User: The target is NADH-quinone oxidoreductase subunit NuoE, from the Terrabacteria group.

Target sequence: MAGIITVDDILTKYKGRPDALIDILHEIQDVQGFLSDTSIIKVAEALDLPASKVYGVATFYSLFTVKPRGRNVIRICESAPCHVLGATAIINALEKELGIKMGETTGDGKFTLEYTSCIGVCGVAPAIMINEVVYGNLTPDKIPHILSEYR

Starting minibinder: SDEDEEIIKEYIDKGKAMVKTEAFEDFSTKQLYKFFKYNVNRQDWISEKLKKRILKKFKEYLKEIQ

The predicted pose of the binder on its target:
Amino acid sequence: MAGIITVDDILTKYKGRPDALIDILHEIQDVQGFLSDTSIIKVAEALDLPASKVYGVATFYSLFTVKPRGRNVIRICESAPCHVLGATAIINALEKELGIKMGETTGDGKFTLEYTSCIGVCGVAPAIMINEVVYGNLTPDKIPHILSEYR
Amino acid sequence: SDEDEEIIKEYIDKGKAMVKTEAFEDFSTKQLYKFFKYNVNRQDWISEKLKKRILKKFKEYLKEIQ
């Protein structure tokens, strides 16, 4: 109620700054949790940019998300080295246990699956991050227990 | 360490790919660095010392291509 910040409020704050796209997207996501199609269109209009360009920027890194997220966000590295090291088996186990596909949120709103930027080191692959906690050296059989510890 | 060098390489390679992507063709080097920095600093699992090394290396890259 009081203190609700809208996309229009954020756009007004950055009025007249041609280099503000990243700052604007970051603030919108901080307030709304994700970048909706409506918000992307408003940003594109405010900055006189094609919506496709704003979307391309918003989706280049895993910094932003364009879909609503669940209470717990499971992130899996999308880089080719991590896939070679067994990330596909972990993705399959997650999708099976949760009953959803990569990029989706469980029907009860408990989990979201998404890809993330490479977190680097092969020494802990295959790995996932749930919220801020990293789980490395994973095998598919570890997935049910790890997930059982989240609400 | 070898692990640190692999992390640096992965982030620098992604940053170089950003520079070549059409969505960023009108970005200044300042804007490119800012977005790269946001992505690196978000990574809570990377030490502050390693983040600084990654950022320095990308800034050097941006100077080379100006």

Advisor: The structures and binding effects here, however plausible, are computed rather than measured.

User: Briefly, how does the binder edit N39H change binding?

Advisor: Predicted binding stays as is. Histidine rests against target Y61 from the binder's second helix, as asparagine does. The start remains the best design so far.

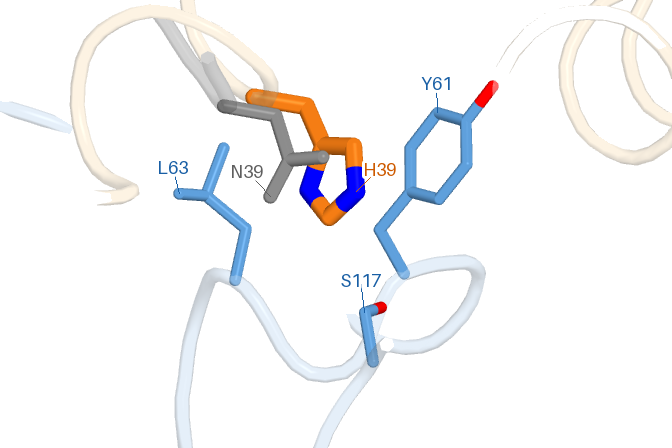
N39H near target Y61, L63 and S117, with the old side chain gray, the new one orange and target residues blue. Throughout, dashed lines are the polar contacts of just the one model drawn; the text follows the consensus of the predictions, so the two can differ.

User: What does A23L/F35Q do to binding?

Advisor: It weakens predicted binding, and the design has no reliable placement. Originally, binder A23 touches target G56, while binder F35 nestles among target I22, V57, Y61, L63 and F64. Polar glutamine probably suits that greasy patch poorly, but either edit could be responsible.

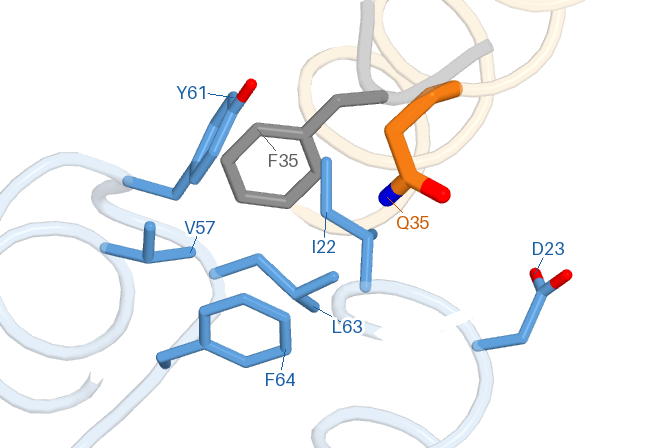
F35Q among target I22, V57, Y61, L63 and F64.

User: In what direction, if any, does D26L/F35I move binding?

Advisor: Downward, in the prediction, with the docking uncertain. Leucine cannot form binder D26's salt bridge to target K53, and isoleucine may fill the hydrophobic patch less fully than phenylalanine. Their effects cannot be separated.

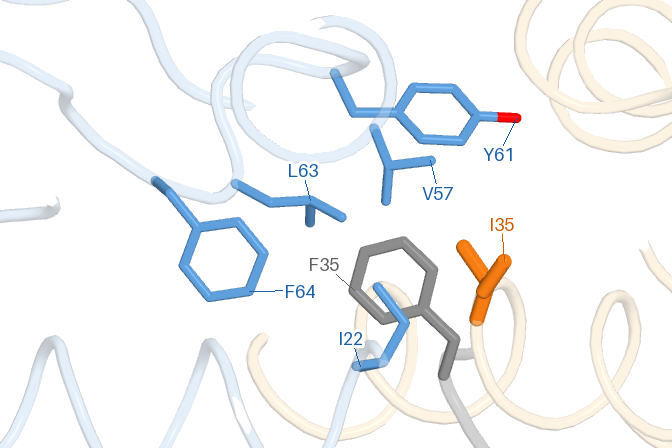
F35I among target I22, V57, Y61, L63 and F64.

User: With F24Y, is binding tightened or loosened?

Advisor: Loosened, by the look of the prediction. F24, in the binder's loop, lies against target V57 and F60. An added hydroxyl may be hard to accommodate there, though no dependable structure emerges to show it.

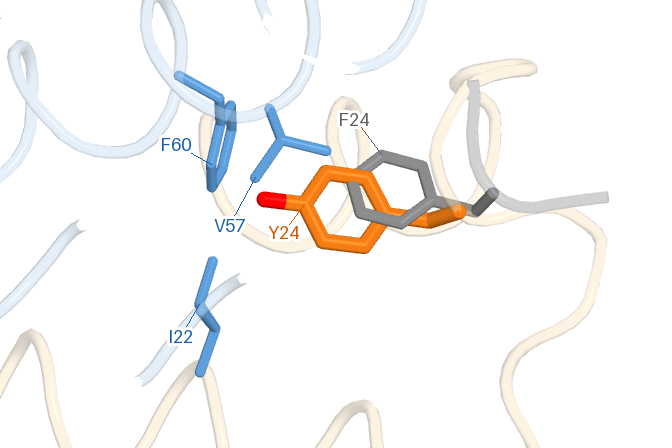
F24Y beside target I22, V57 and F60.

User: True or false: Q31Y weakens binding.

Advisor: False; computed binding barely shifts. Tyrosine keeps glutamine's contact with target D19 and reaches target L21 and I22, hydrogen-bonding to their backbone. The extra contacts bring no evident benefit, so the edit is dropped.

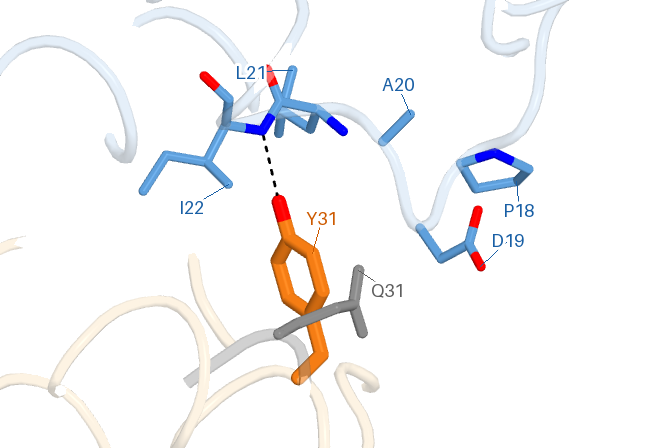
Q31Y beside target D19, L21 and I22.

User: Would R42E be preferred over the best design so far?

Advisor: No; neither is predicted to bind better. Binder R42, on the second helix, touches target L63 but sits near the target's positive R69 and R75. Glutamate keeps the contact and removes the repulsion, which apparently is not enough.

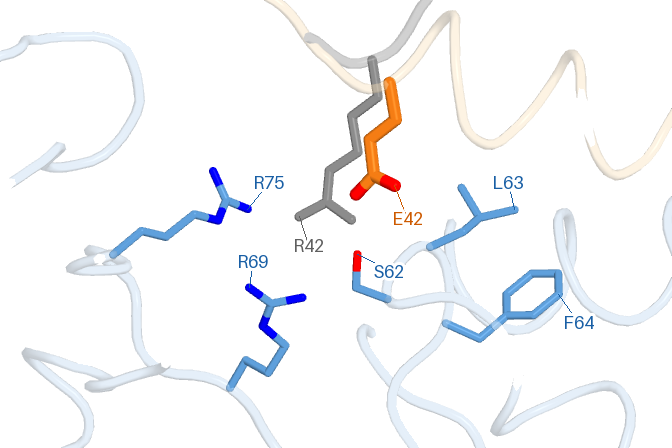
R42E near target L63, R69 and R75.

User: How does F27M/Q31F change binding?

Advisor: It leaves modelled binding about the same, so the start stays. Binder position 27 trades target L21, I22 and V57 for K53, while the new binder F31 takes over target L21 and I22, perhaps compensating. Binder D26's salt bridge and binder Y11's hydrogen bond to the target C118 backbone both disappear.

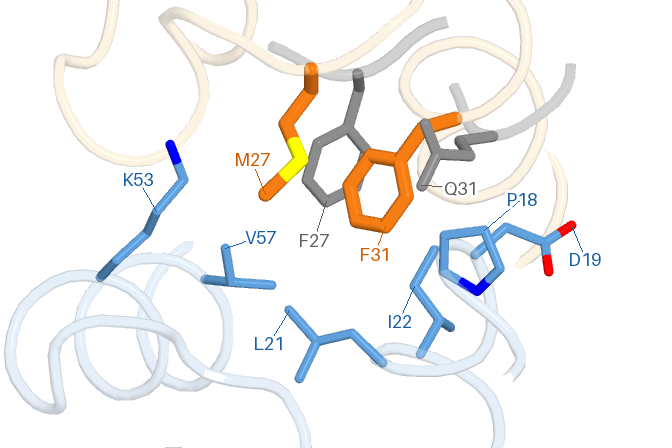
F27M/Q31F near target L21, I22, K53 and V57.

User: What does R42Y do to binding?

Advisor: It greatly strengthens predicted binding, making this the best design so far. Tyrosine still leans on target L63 and now hydrogen-bonds to target R75. Since glutamate also relieves the repulsion without helping, the gain plausibly comes from the aromatic ring and its well-placed hydroxyl.

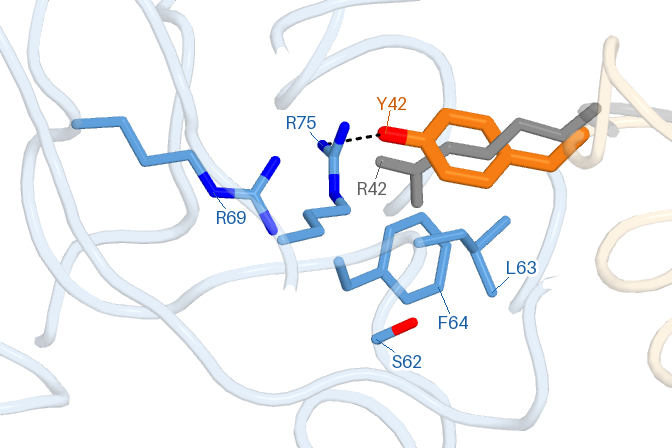
R42Y near target L63, R69 and R75.

User: With R42Y carried forward, which way does D26P move binding, if at all?

Advisor: Sharply downward, as modelled, leaving no trustworthy docking. Proline cannot pair with target K53, but F27M/Q31F loses that salt bridge at no net cost. Distortion of the binder's loop by proline's rigid backbone is a likelier cause.

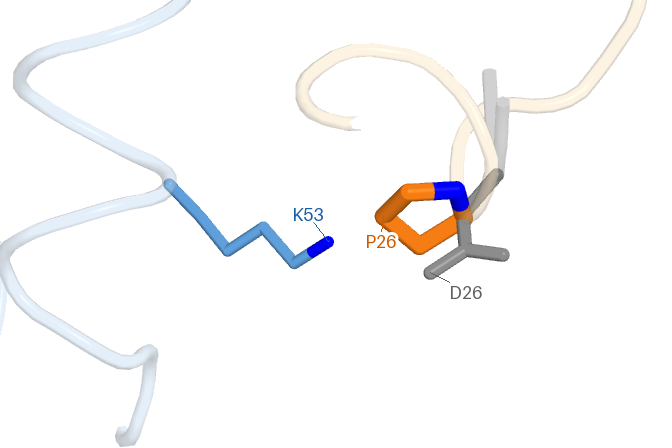
D26P beside target K53.

User: Does N39A tighten or loosen binding?

Advisor: It is predicted to loosen it. Alanine still touches target Y61 and adds F64, but the binder shifts: its Y11 loses the hydrogen bond to target C118, and its K14 leaves target F60 and Y61. As histidine is tolerated, a larger, polar side chain may help seat the binder.

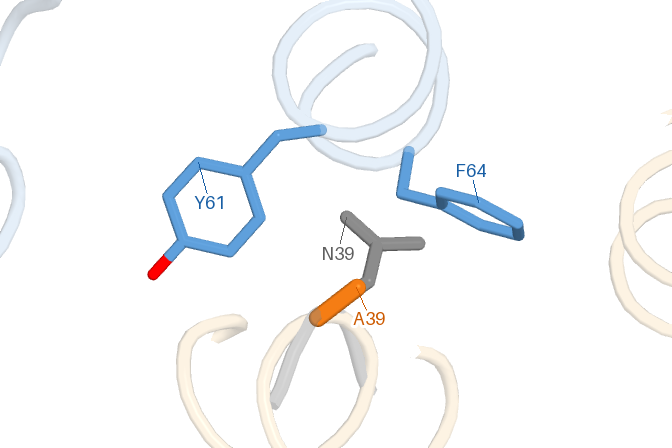
N39A near target Y61 and F64, with the old binder laid onto the new pose.

User: True or false: K14E makes the design a weaker binder.

Advisor: False, it is expected to bind more strongly. On the first helix, lysine lies against target F60 and Y61; glutamate keeps the latter contact and hydrogen-bonds to target S117. Binder N39 also gains a bond to that serine, so a small polar network may explain the improvement. K14E joins R42Y in the best design so far.

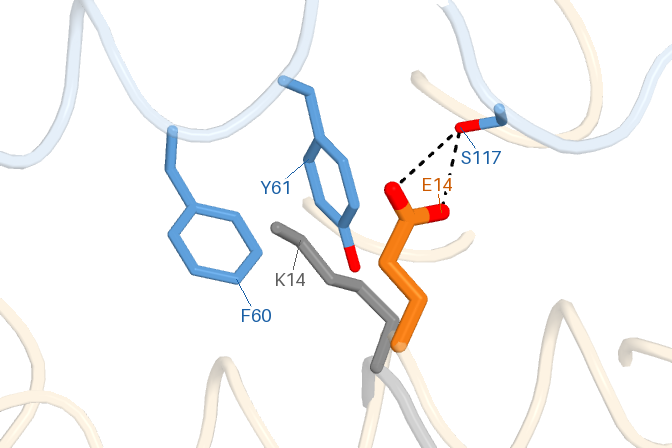
K14E near target F60, Y61 and S117.

User: Would adding A23F be preferred for engaging the target?

Advisor: No; predicted binding is similar, so alanine stays. Phenylalanine keeps the contact with target G56 and reaches K53, while binder F27 loses target L21. This loop position seems to accept bulk without rewarding it.

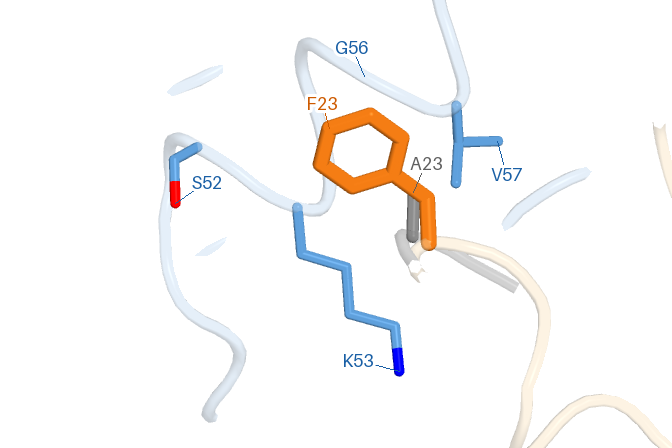
A23F beside target K53 and G56.

User: Explain briefly how Y11K changes binding.

Advisor: It severely erodes predicted binding. Binder Y11 lies against target S117 and C118 and hydrogen-bonds to the latter's backbone, whereas lysine finds no lasting partner. Binder I7, E10 and E14 also lose contacts, suggesting that tyrosine anchors the first helix.

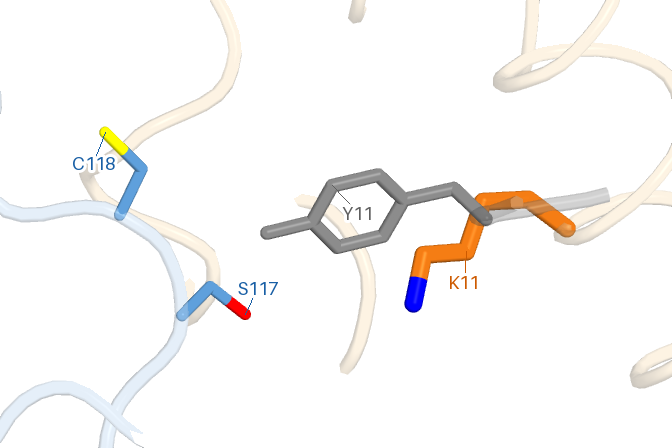
Y11K beside target S117 and C118.

User: What does E6Q do to binding?

Advisor: Nothing notable; computed binding holds steady, and the edit is not kept. Both side chains only graze target P81, so the charge probably matters little here.

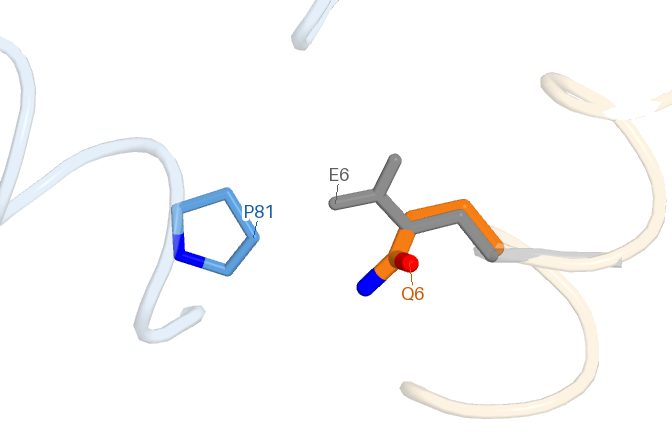
E6Q near target P81.

User: In what direction, if any, does E10S/F27I move binding?

Advisor: Upward, by prediction, giving a new best design so far. Binder E10 touches target S79, P81 and C118; the smaller serine keeps only the last. Isoleucine meets target K53 in place of L21, I22 and V57. Binder D26's salt bridge goes, while binder S28 and Q31 gain hydrogen bonds to target D19 and the L21 backbone, respectively. That resettling may help, but neither edit can be credited alone.

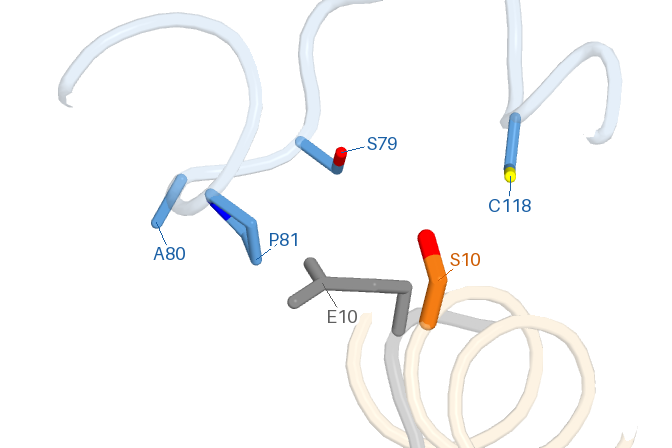
E10S near target S79, P81 and C118.

User: With N39V added to that design, is binding tightened or loosened?

Advisor: Greatly loosened, going by the prediction. Valine keeps target Y61 and adds L63, but cannot make asparagine's hydrogen bond to target S117. Alanine hurts even before that bond appears, so the position may more broadly need polarity, which histidine preserves. Valine's branching may also strain the helix.

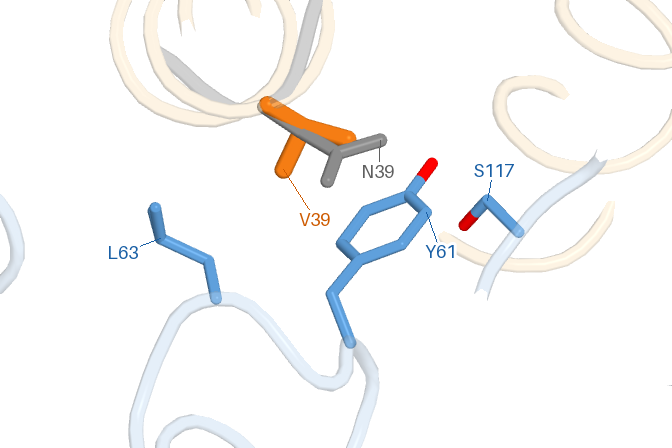
N39V near target Y61, L63 and S117.

User: Which design is best overall?

Advisor: The one carrying E10S/K14E/F27I/R42Y, which is predicted to bind far better than the start and has a confidently modelled interface.

Its sequence: SDEDEEIIKSYIDEGKAMVKTEAFEDISTKQLYKFFKYNVNYQDWISEKLKKRILKKFKEYLKEIQ

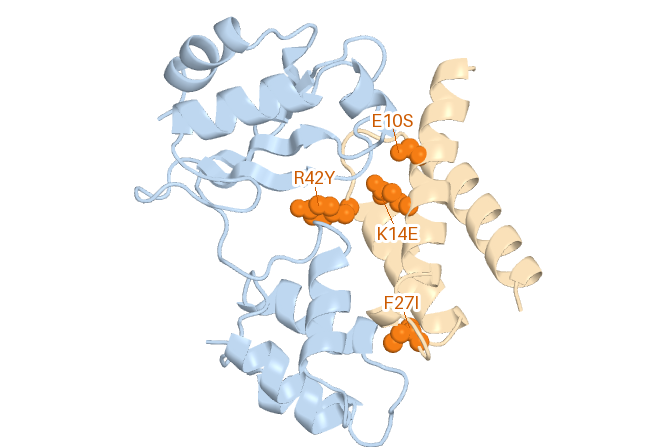
The final complex, with the target pale blue, the binder pale orange and the E10S/K14E/F27I/R42Y side chains as orange spheres.

User: What does this target want from a binder?

Advisor: The predictions favor a hydrophobic center, with binder M18, F24 and F35 covering the patch around target I22, V57, F60, Y61, L63 and F64, and binder W45 resting on target I119 and M129. M18 and W45 are never edited, so only their contacts suggest a role.

Around that center, they favor side chains that both pack and hydrogen-bond: binder Y11 at the target C118 backbone, binder Y42 at target L63, R69 and R75, and binder E14 and N39 at target Y61 and S117. Binder S10 and I27 are favored as a pair.

On the binder, they disfavor lysine at 11, tyrosine at 24, proline at 26 and small nonpolar residues at 39. Replacing F35 also looks risky, though that evidence comes from paired edits. Aromatic bulk at 23 or 31 adds contacts without improving predicted binding.